# An antibody Fv against a HicA family toxin

The target is a bacterial HicA family toxin from a type II toxin-antitoxin system.

Target sequence: MRMPRDISGSELTKLLNKFGYVSIRQTGSHIRLTTQQNGEHSITIPYHNPLRVGTLSAILADVANHLGFTKDELMRKLFEE

Starting Fv, numbered sequentially along each chain: VH: QVQLQESGPGLVKPSETLSLTCTVSGFSVDTKFLHWVRQAPGKGLEWLGVIYADGEIKYNTPFTSRLTISVDTSKNQFSLKLSSVTAADTAVYYCAREYVNRFDHWGQGTLVTVSS VL: EIVLTQSPDFQSVTPKEKVTITCRASQSVDNDLHWYQQKPDQSPKLLIKHASSLQSGIPSRFSGSGSGTDFTLTINSLEAEDAATYYCQQGWSDLWTFGQGTKLEIK

Every structure here, and every gain, loss or lack of effect, is computed rather than measured.

## The target's N-terminal segment and the loops around it

Step 1 changes VL D32→T, and the variant is predicted to bind more weakly than the starting design. The aspartate lies against target M1 and hydrogen-bonds to the backbone of target R2. Threonine keeps the hydrogen bond but gives up the packing. VH N101 now leans on target R2, apparently without making up for the looser hold on the first residue.

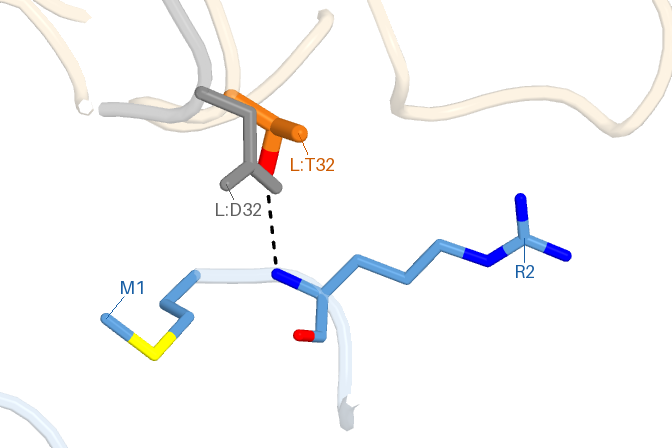
VL D32→T beside target M1 and R2, with the old side chain in gray, the new one in orange and target residues in blue. Throughout, dashed lines are the polar contacts of just the one model drawn; the description keeps to bonds found in a majority of the models.

Step 2, VH Y52→F, also underperforms in silico. Either ring only grazes target R5 from CDR-H2, and the variant even gains a hydrogen bond from VH K32 to the backbone of target D6. The contacts do not explain why removing the hydroxyl costs anything.

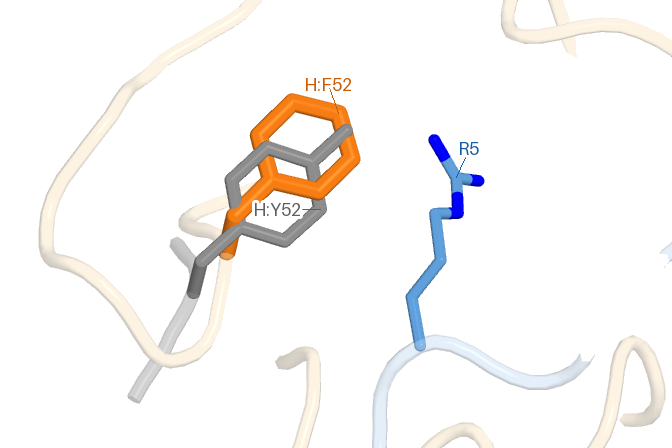
VH Y52→F beside target R5.

Step 3 combines VH F33→K, VH Y99→K and VL S53→R, and is predicted to be very harmful. In the starting design, VH F33 rests on target R5, D6 and P50, VH Y99 sits against target I7, and VL S53 hydrogen-bonds to target E80. The variant cannot be placed reliably on the target, so there are no new contacts to read. Trading packed rings for flexible, charged chains is a plausible cause, though no single change can be blamed.

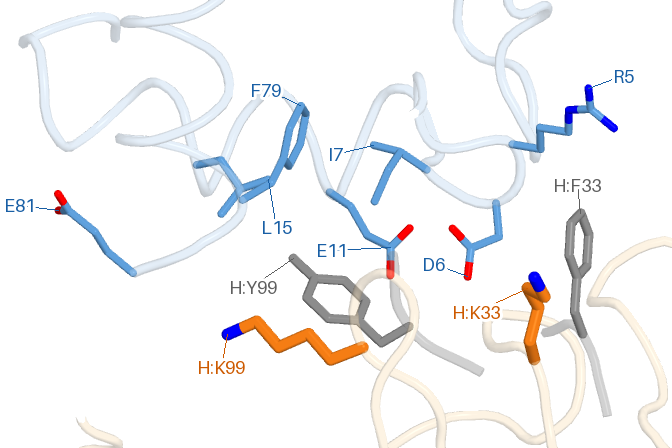
VH F33→K and VH Y99→K, with target residues including R5, D6, I7 and E11.

In step 4, VL D30→E, S53→A and S93→G together underperform badly in silico. VL D30 had hydrogen-bonded to the backbone of target M1 and VL S53 to target E80, while VL S93 just brushed target R2. Again no trustworthy complex emerges. The longer acid, the missing hydroxyl at VL 53 and a more flexible CDR-L3 could each contribute.

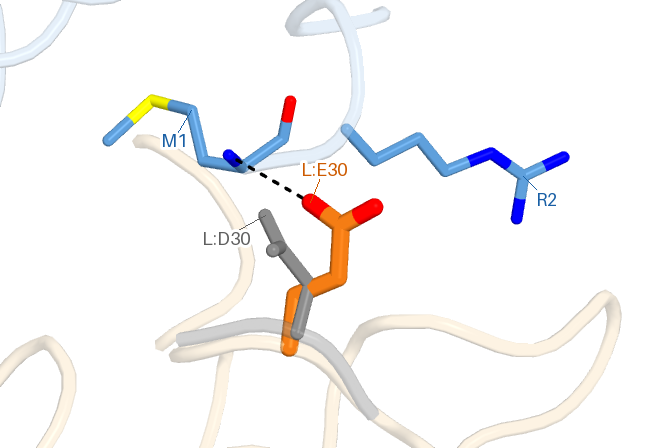
VL D30→E beside target M1 and R2.

Step 5 makes VH Y99→R alone, which is predicted to be harmful. This CDR-H3 position exchanges its packing against target I7 for a salt bridge with target E11. The charges match, but VH K32 already pairs with that glutamate, so in this setting another cation may add less than the ring provided.

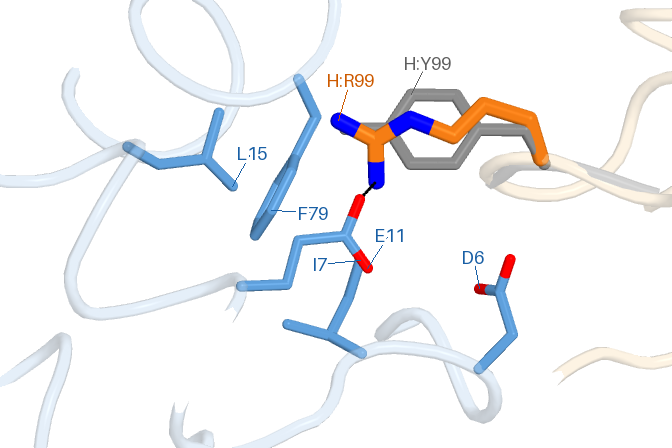
VH Y99→R among target D6, I7, E11, L15 and F79.

With VL N31→A, step 6 is predicted to bind much more weakly. The CDR-L1 asparagine lies against target M1 and hydrogen-bonds both to its backbone and to target E80, so it spans the two ends of the toxin chain. With alanine there is no dependable binding pose. Since this is a lone change, it suggests that the bridging amide helps fix the Fv in place.

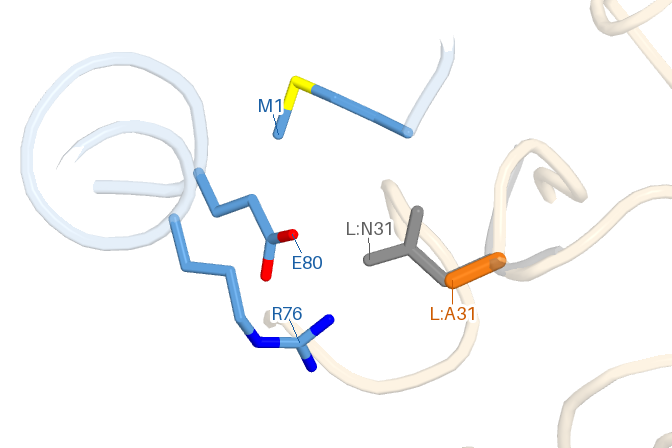
VL N31→A, overlaid on the earlier design's pose, with target M1, R76 and E80.

## The heavy chain across from target R5, D6 and E11

Step 7 puts VH Y52→E into the starting design, and the result is predicted to bind more tightly. Where tyrosine merely skimmed target R5, glutamate forms a salt bridge with it. VH K58 also ends up near that arginine, an unfavorable pairing that the new acid presumably offsets. A carboxylate seems to use this position better than either aromatic ring, and the variant becomes the running best.

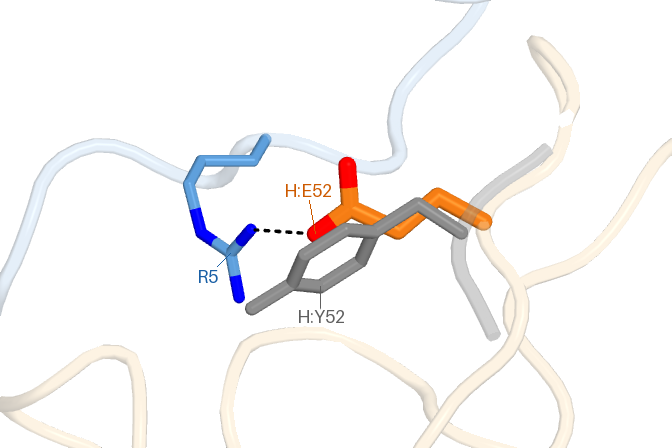
VH Y52→E beside target R5.

Step 8 adds VH K32→R, VH Y99→R and VL S53→K, and underperforms the running best in silico. VH Y99, by now only loosely touching the target, gives way to an arginine that forms salt bridges with target D6 and E11 and hydrogen-bonds to the D6 backbone. VL K53 lies along target E80, which the serine hardly reaches in the running best. However, VH R32 loses the lysine's salt bridge to target E11 and finds no steady partner, VH V100 leaves target F79, and VL D94 lets go of target R5. These losses may outweigh the gains.

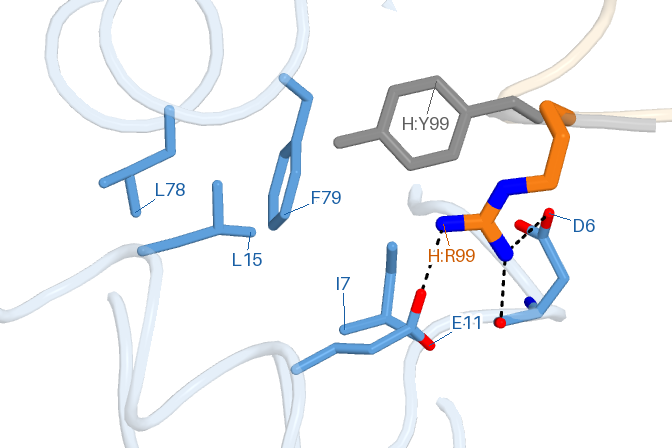
VH Y99→R with target D6, I7, E11, L15, L78 and F79.

Step 9 joins VH K32→R and Y99→R to VH E56→D, a set predicted to be very harmful. VH R99 takes over the salt bridge to target E11, VH R32 is again unengaged, and neither acid at VH 56 has a steady target contact. The bridge has essentially moved from one loop to another, which does not account for so large a drop.

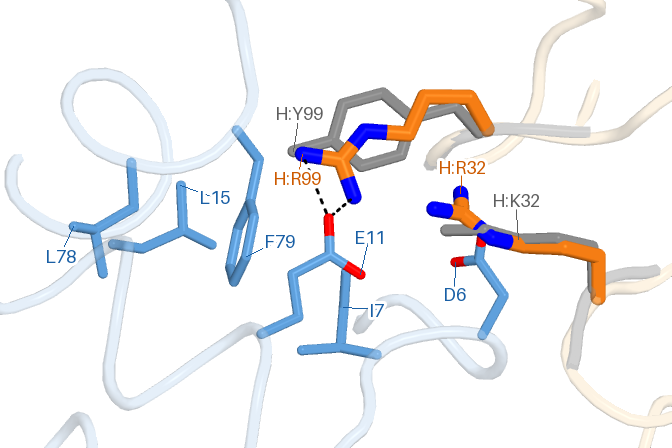
VH Y99→R and VH K32→R, with target residues including D6, I7 and E11.

## The light chain and the target's two termini

For step 10 the changes are VL D32→N, H50→F and S53→V, and predicted binding is much weaker. In the running best, VL D32 holds target M1 and the R2 backbone, VL H50 fits against target M1 and E80, and VL S53 sits at the edge of that glutamate. The variant has no reliable placement. All three changes remove charge or polarity, which probably suits the meeting point of the target's termini poorly.

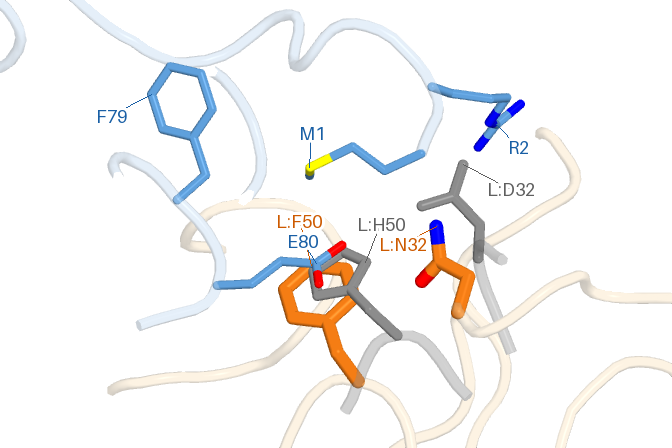
VL H50→F and VL D32→N with target M1, R2, F79 and E80.

Step 11, made of VH R102→Y, VL D32→E and VL W92→E, likewise underperforms severely in silico. VH R102 had only a glancing contact with target F79, but VL W92 covered target M1 and R2, and VL D32 engaged the same pair. No convincing pose remains. Acids near an arginine look attractive on paper, yet glutamate cannot replace the broad face of a tryptophan, and that may be part of the trouble.

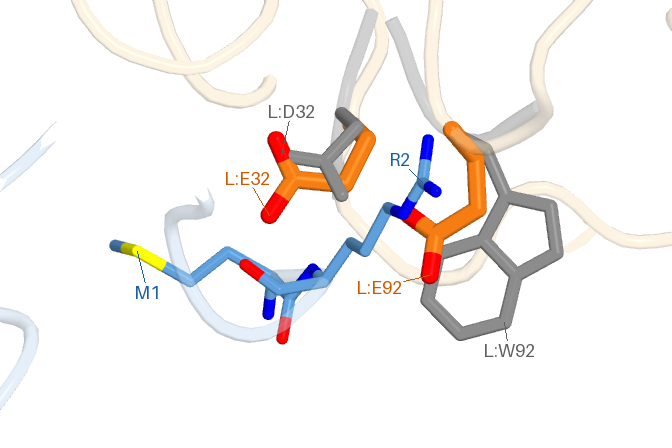
VL D32→E and VL W92→E, overlaid on the earlier design's pose, with target M1 and R2.

Step 12 brings together VH K32→R, VL S53→K and VL W96→Y, and is predicted to be helpful. VL K53 settles against target E80, and VL Y96 comes just within reach of target R5, whereas the tryptophan had no steady contact. VH R32 only brushes target E11, which now hydrogen-bonds to VH Y99. Meanwhile VH N101 loses its bond to the target R2 backbone, and VL H50 slips off target M1.

With gains and losses so mixed, the contacts give no clear reason for the improvement. The variant differs from that of step 8 both in keeping VH Y99 and in having VL Y96, so neither gets sole credit. All three changes join VH E52 in the running best.

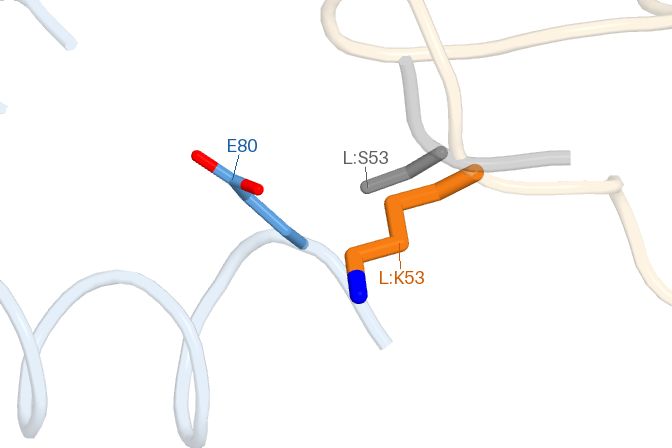
VL S53→K beside target E80.

## CDR-H1, CDR-H3 and the neighboring light-chain loops

Step 13 applies VH F33→P, E56→D and Y99→R, and outperforms the running best in silico. Proline keeps the phenylalanine's packing against target R5 and D6, though not P50, and VH D56 stays out of contact. VH R99 replaces the tyrosine's contacts at target I7 and E11 with salt bridges to D6 and E11. VH R32 now pairs with target D6 too, and VH N101 regains the R2 backbone, while VL N31 releases target M1 and VH R102 loses its bond to target F79.

Arginine at VH 99 was part of the setbacks in steps 5, 8 and 9, so its value seems to depend on its neighbors. Perhaps proline shapes CDR-H1 so that both arginines can engage, but no variant isolates that. All three changes are carried forward.

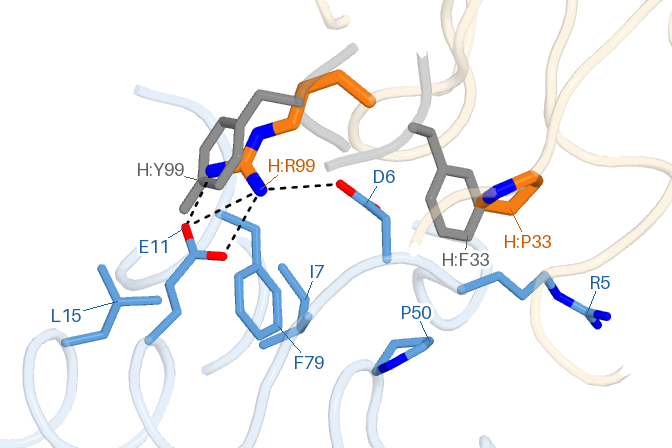
VH Y99→R and VH F33→P, with target residues including R5, D6, E11 and P50.

Step 14 makes VL H50→N, K53→R and W92→Q, and is predicted to bind far more weakly. VL H50, back against target M1 in the running best, becomes an asparagine that reaches only target E80. Arginine at VL 53 lies on that glutamate as lysine did, while VL Q92 scarcely meets target M1 and R2. VH R32 also loses its salt bridge to target D6. Stripping both rings from around the methionine is a likely cause.

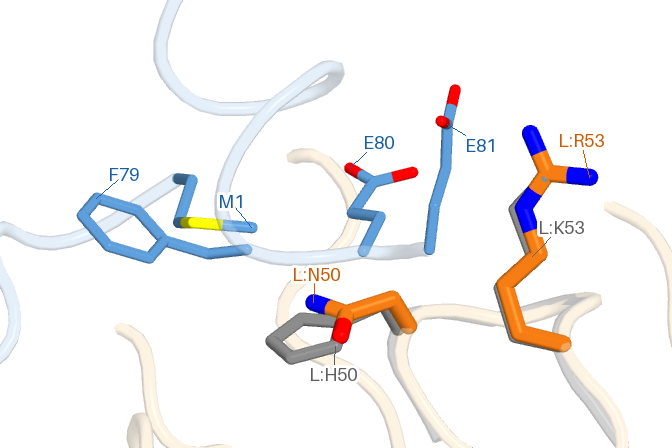
VL H50→N and VL K53→R with target M1, F79, E80 and E81.

In step 15, VH T31→S, P33→A and R99→Y are together predicted to be very harmful. Serine loses the threonine's packing against target N49, and alanine loses the proline's against R5 and D6. The restored tyrosine returns to target I7 but cannot form salt bridges, and VH R32 switches from target D6 to E11. That leaves the aspartate without either arginine, which along with the thinner CDR-H1 packing may explain the drop.

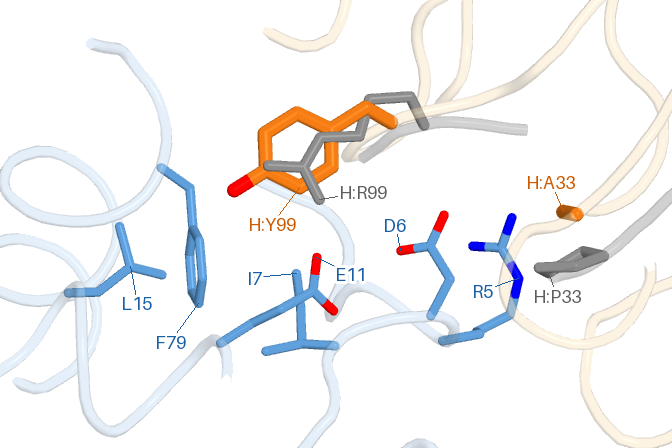
VH R99→Y and VH P33→A, with target residues including R5, D6, I7 and E11.

Step 16 introduces VL N31→S, G91→V and Y96→N, and underperforms by a wide margin in silico. VL N31 had been lying against target R76 and hydrogen-bonding to E80, whereas the shorter serine only grazes that glutamate. VL N96 loses the tyrosine's hydrogen bond to target R2, and valine at VL 91 touches that arginine no more than glycine did. VH E52 and E98 pick up salt bridges to target R2, but VL D30 loses its own to target R76. The new pairings apparently do not repay the weakened light-chain contacts.

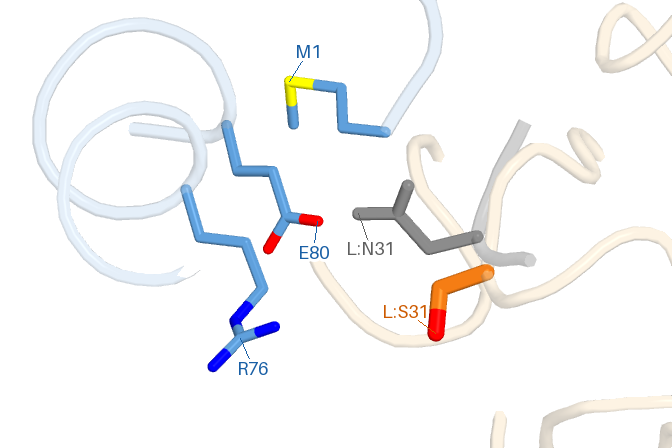
VL N31→S with target M1, R76 and E80.

Step 17 is the single change VH R99→K, which is predicted to bind more weakly. Lysine keeps the charge but loses the salt bridges to target D6 and E11, retaining just a faint contact with D6. Around it, VH E98, VH N101 and VL Y96 take up target R5 as VL D94 releases it. Charge alone seems insufficient, and spanning both acids probably takes the reach and broad guanidinium group of arginine.

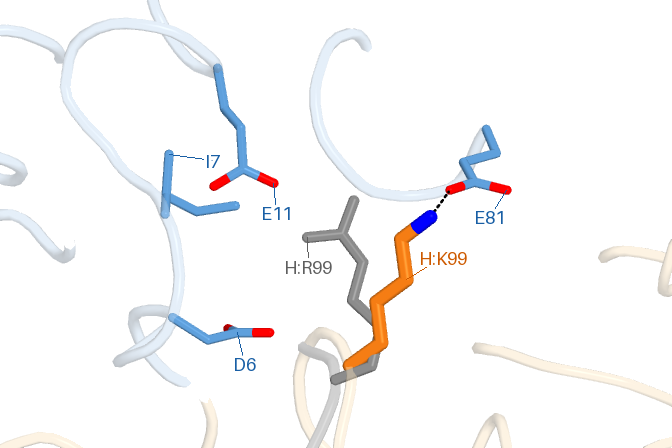
VH R99→K with target D6, I7, E11 and E81.

## The interface as a whole

The best design overall comes from step 13 and is predicted to bind far more tightly than the start. It carries VH K32→R, F33→P, Y52→E, E56→D and Y99→R, with VL S53→K and W96→Y.

Final Fv: VH: QVQLQESGPGLVKPSETLSLTCTVSGFSVDTRPLHWVRQAPGKGLEWLGVIEADGDIKYNTPFTSRLTISVDTSKNQFSLKLSSVTAADTAVYYCARERVNRFDHWGQGTLVTVSS VL: EIVLTQSPDFQSVTPKEKVTITCRASQSVDNDLHWYQQKPDQSPKLLIKHASKLQSGIPSRFSGSGSGTDFTLTINSLEAEDAATYYCQQGWSDLYTFGQGTKLEIK

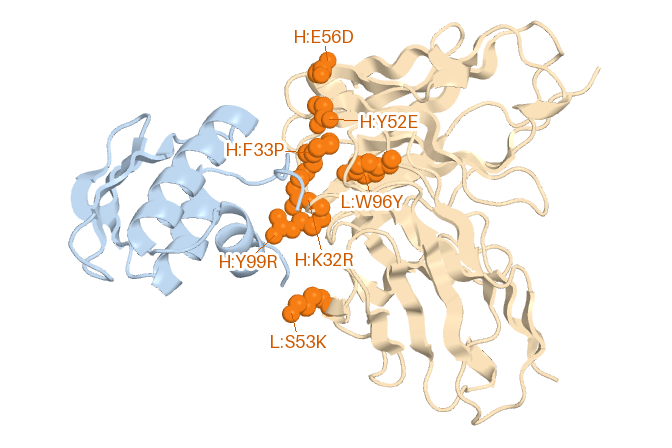
The whole final complex, with the target in pale blue, the binder in pale orange and side chains that differ from the start as orange spheres.

The predictions favor a binder that follows the alternating charges of the target's N-terminal segment. Target R2 and R5 call for acids: VL D94 pairs with both, and glutamate at VH 52 is the only change that helps on its own, although its salt bridge is not among the final design's steady contacts. Target D6 and E11 are best met by arginine at VH 99, in the company of VH R32 and P33. Beside it, VH V100 supplies a compact nonpolar contact with target P4 and F79, though it was never varied.

On the light chain, the predictions favor rings at VL 50 and 92 around target M1, aspartate at VL 32 for target M1 and the R2 backbone, and asparagine at VL 31 for target E80. VL K53 and Y96 fit against target E80 and R2 respectively, but their separate worth is untested. The modelled results argue against shortening VL N31, against sets of changes that strip the rings from target M1, and against lysine at VH 99. They also warn against trading packing for a salt bridge to a target acid that already has a partner.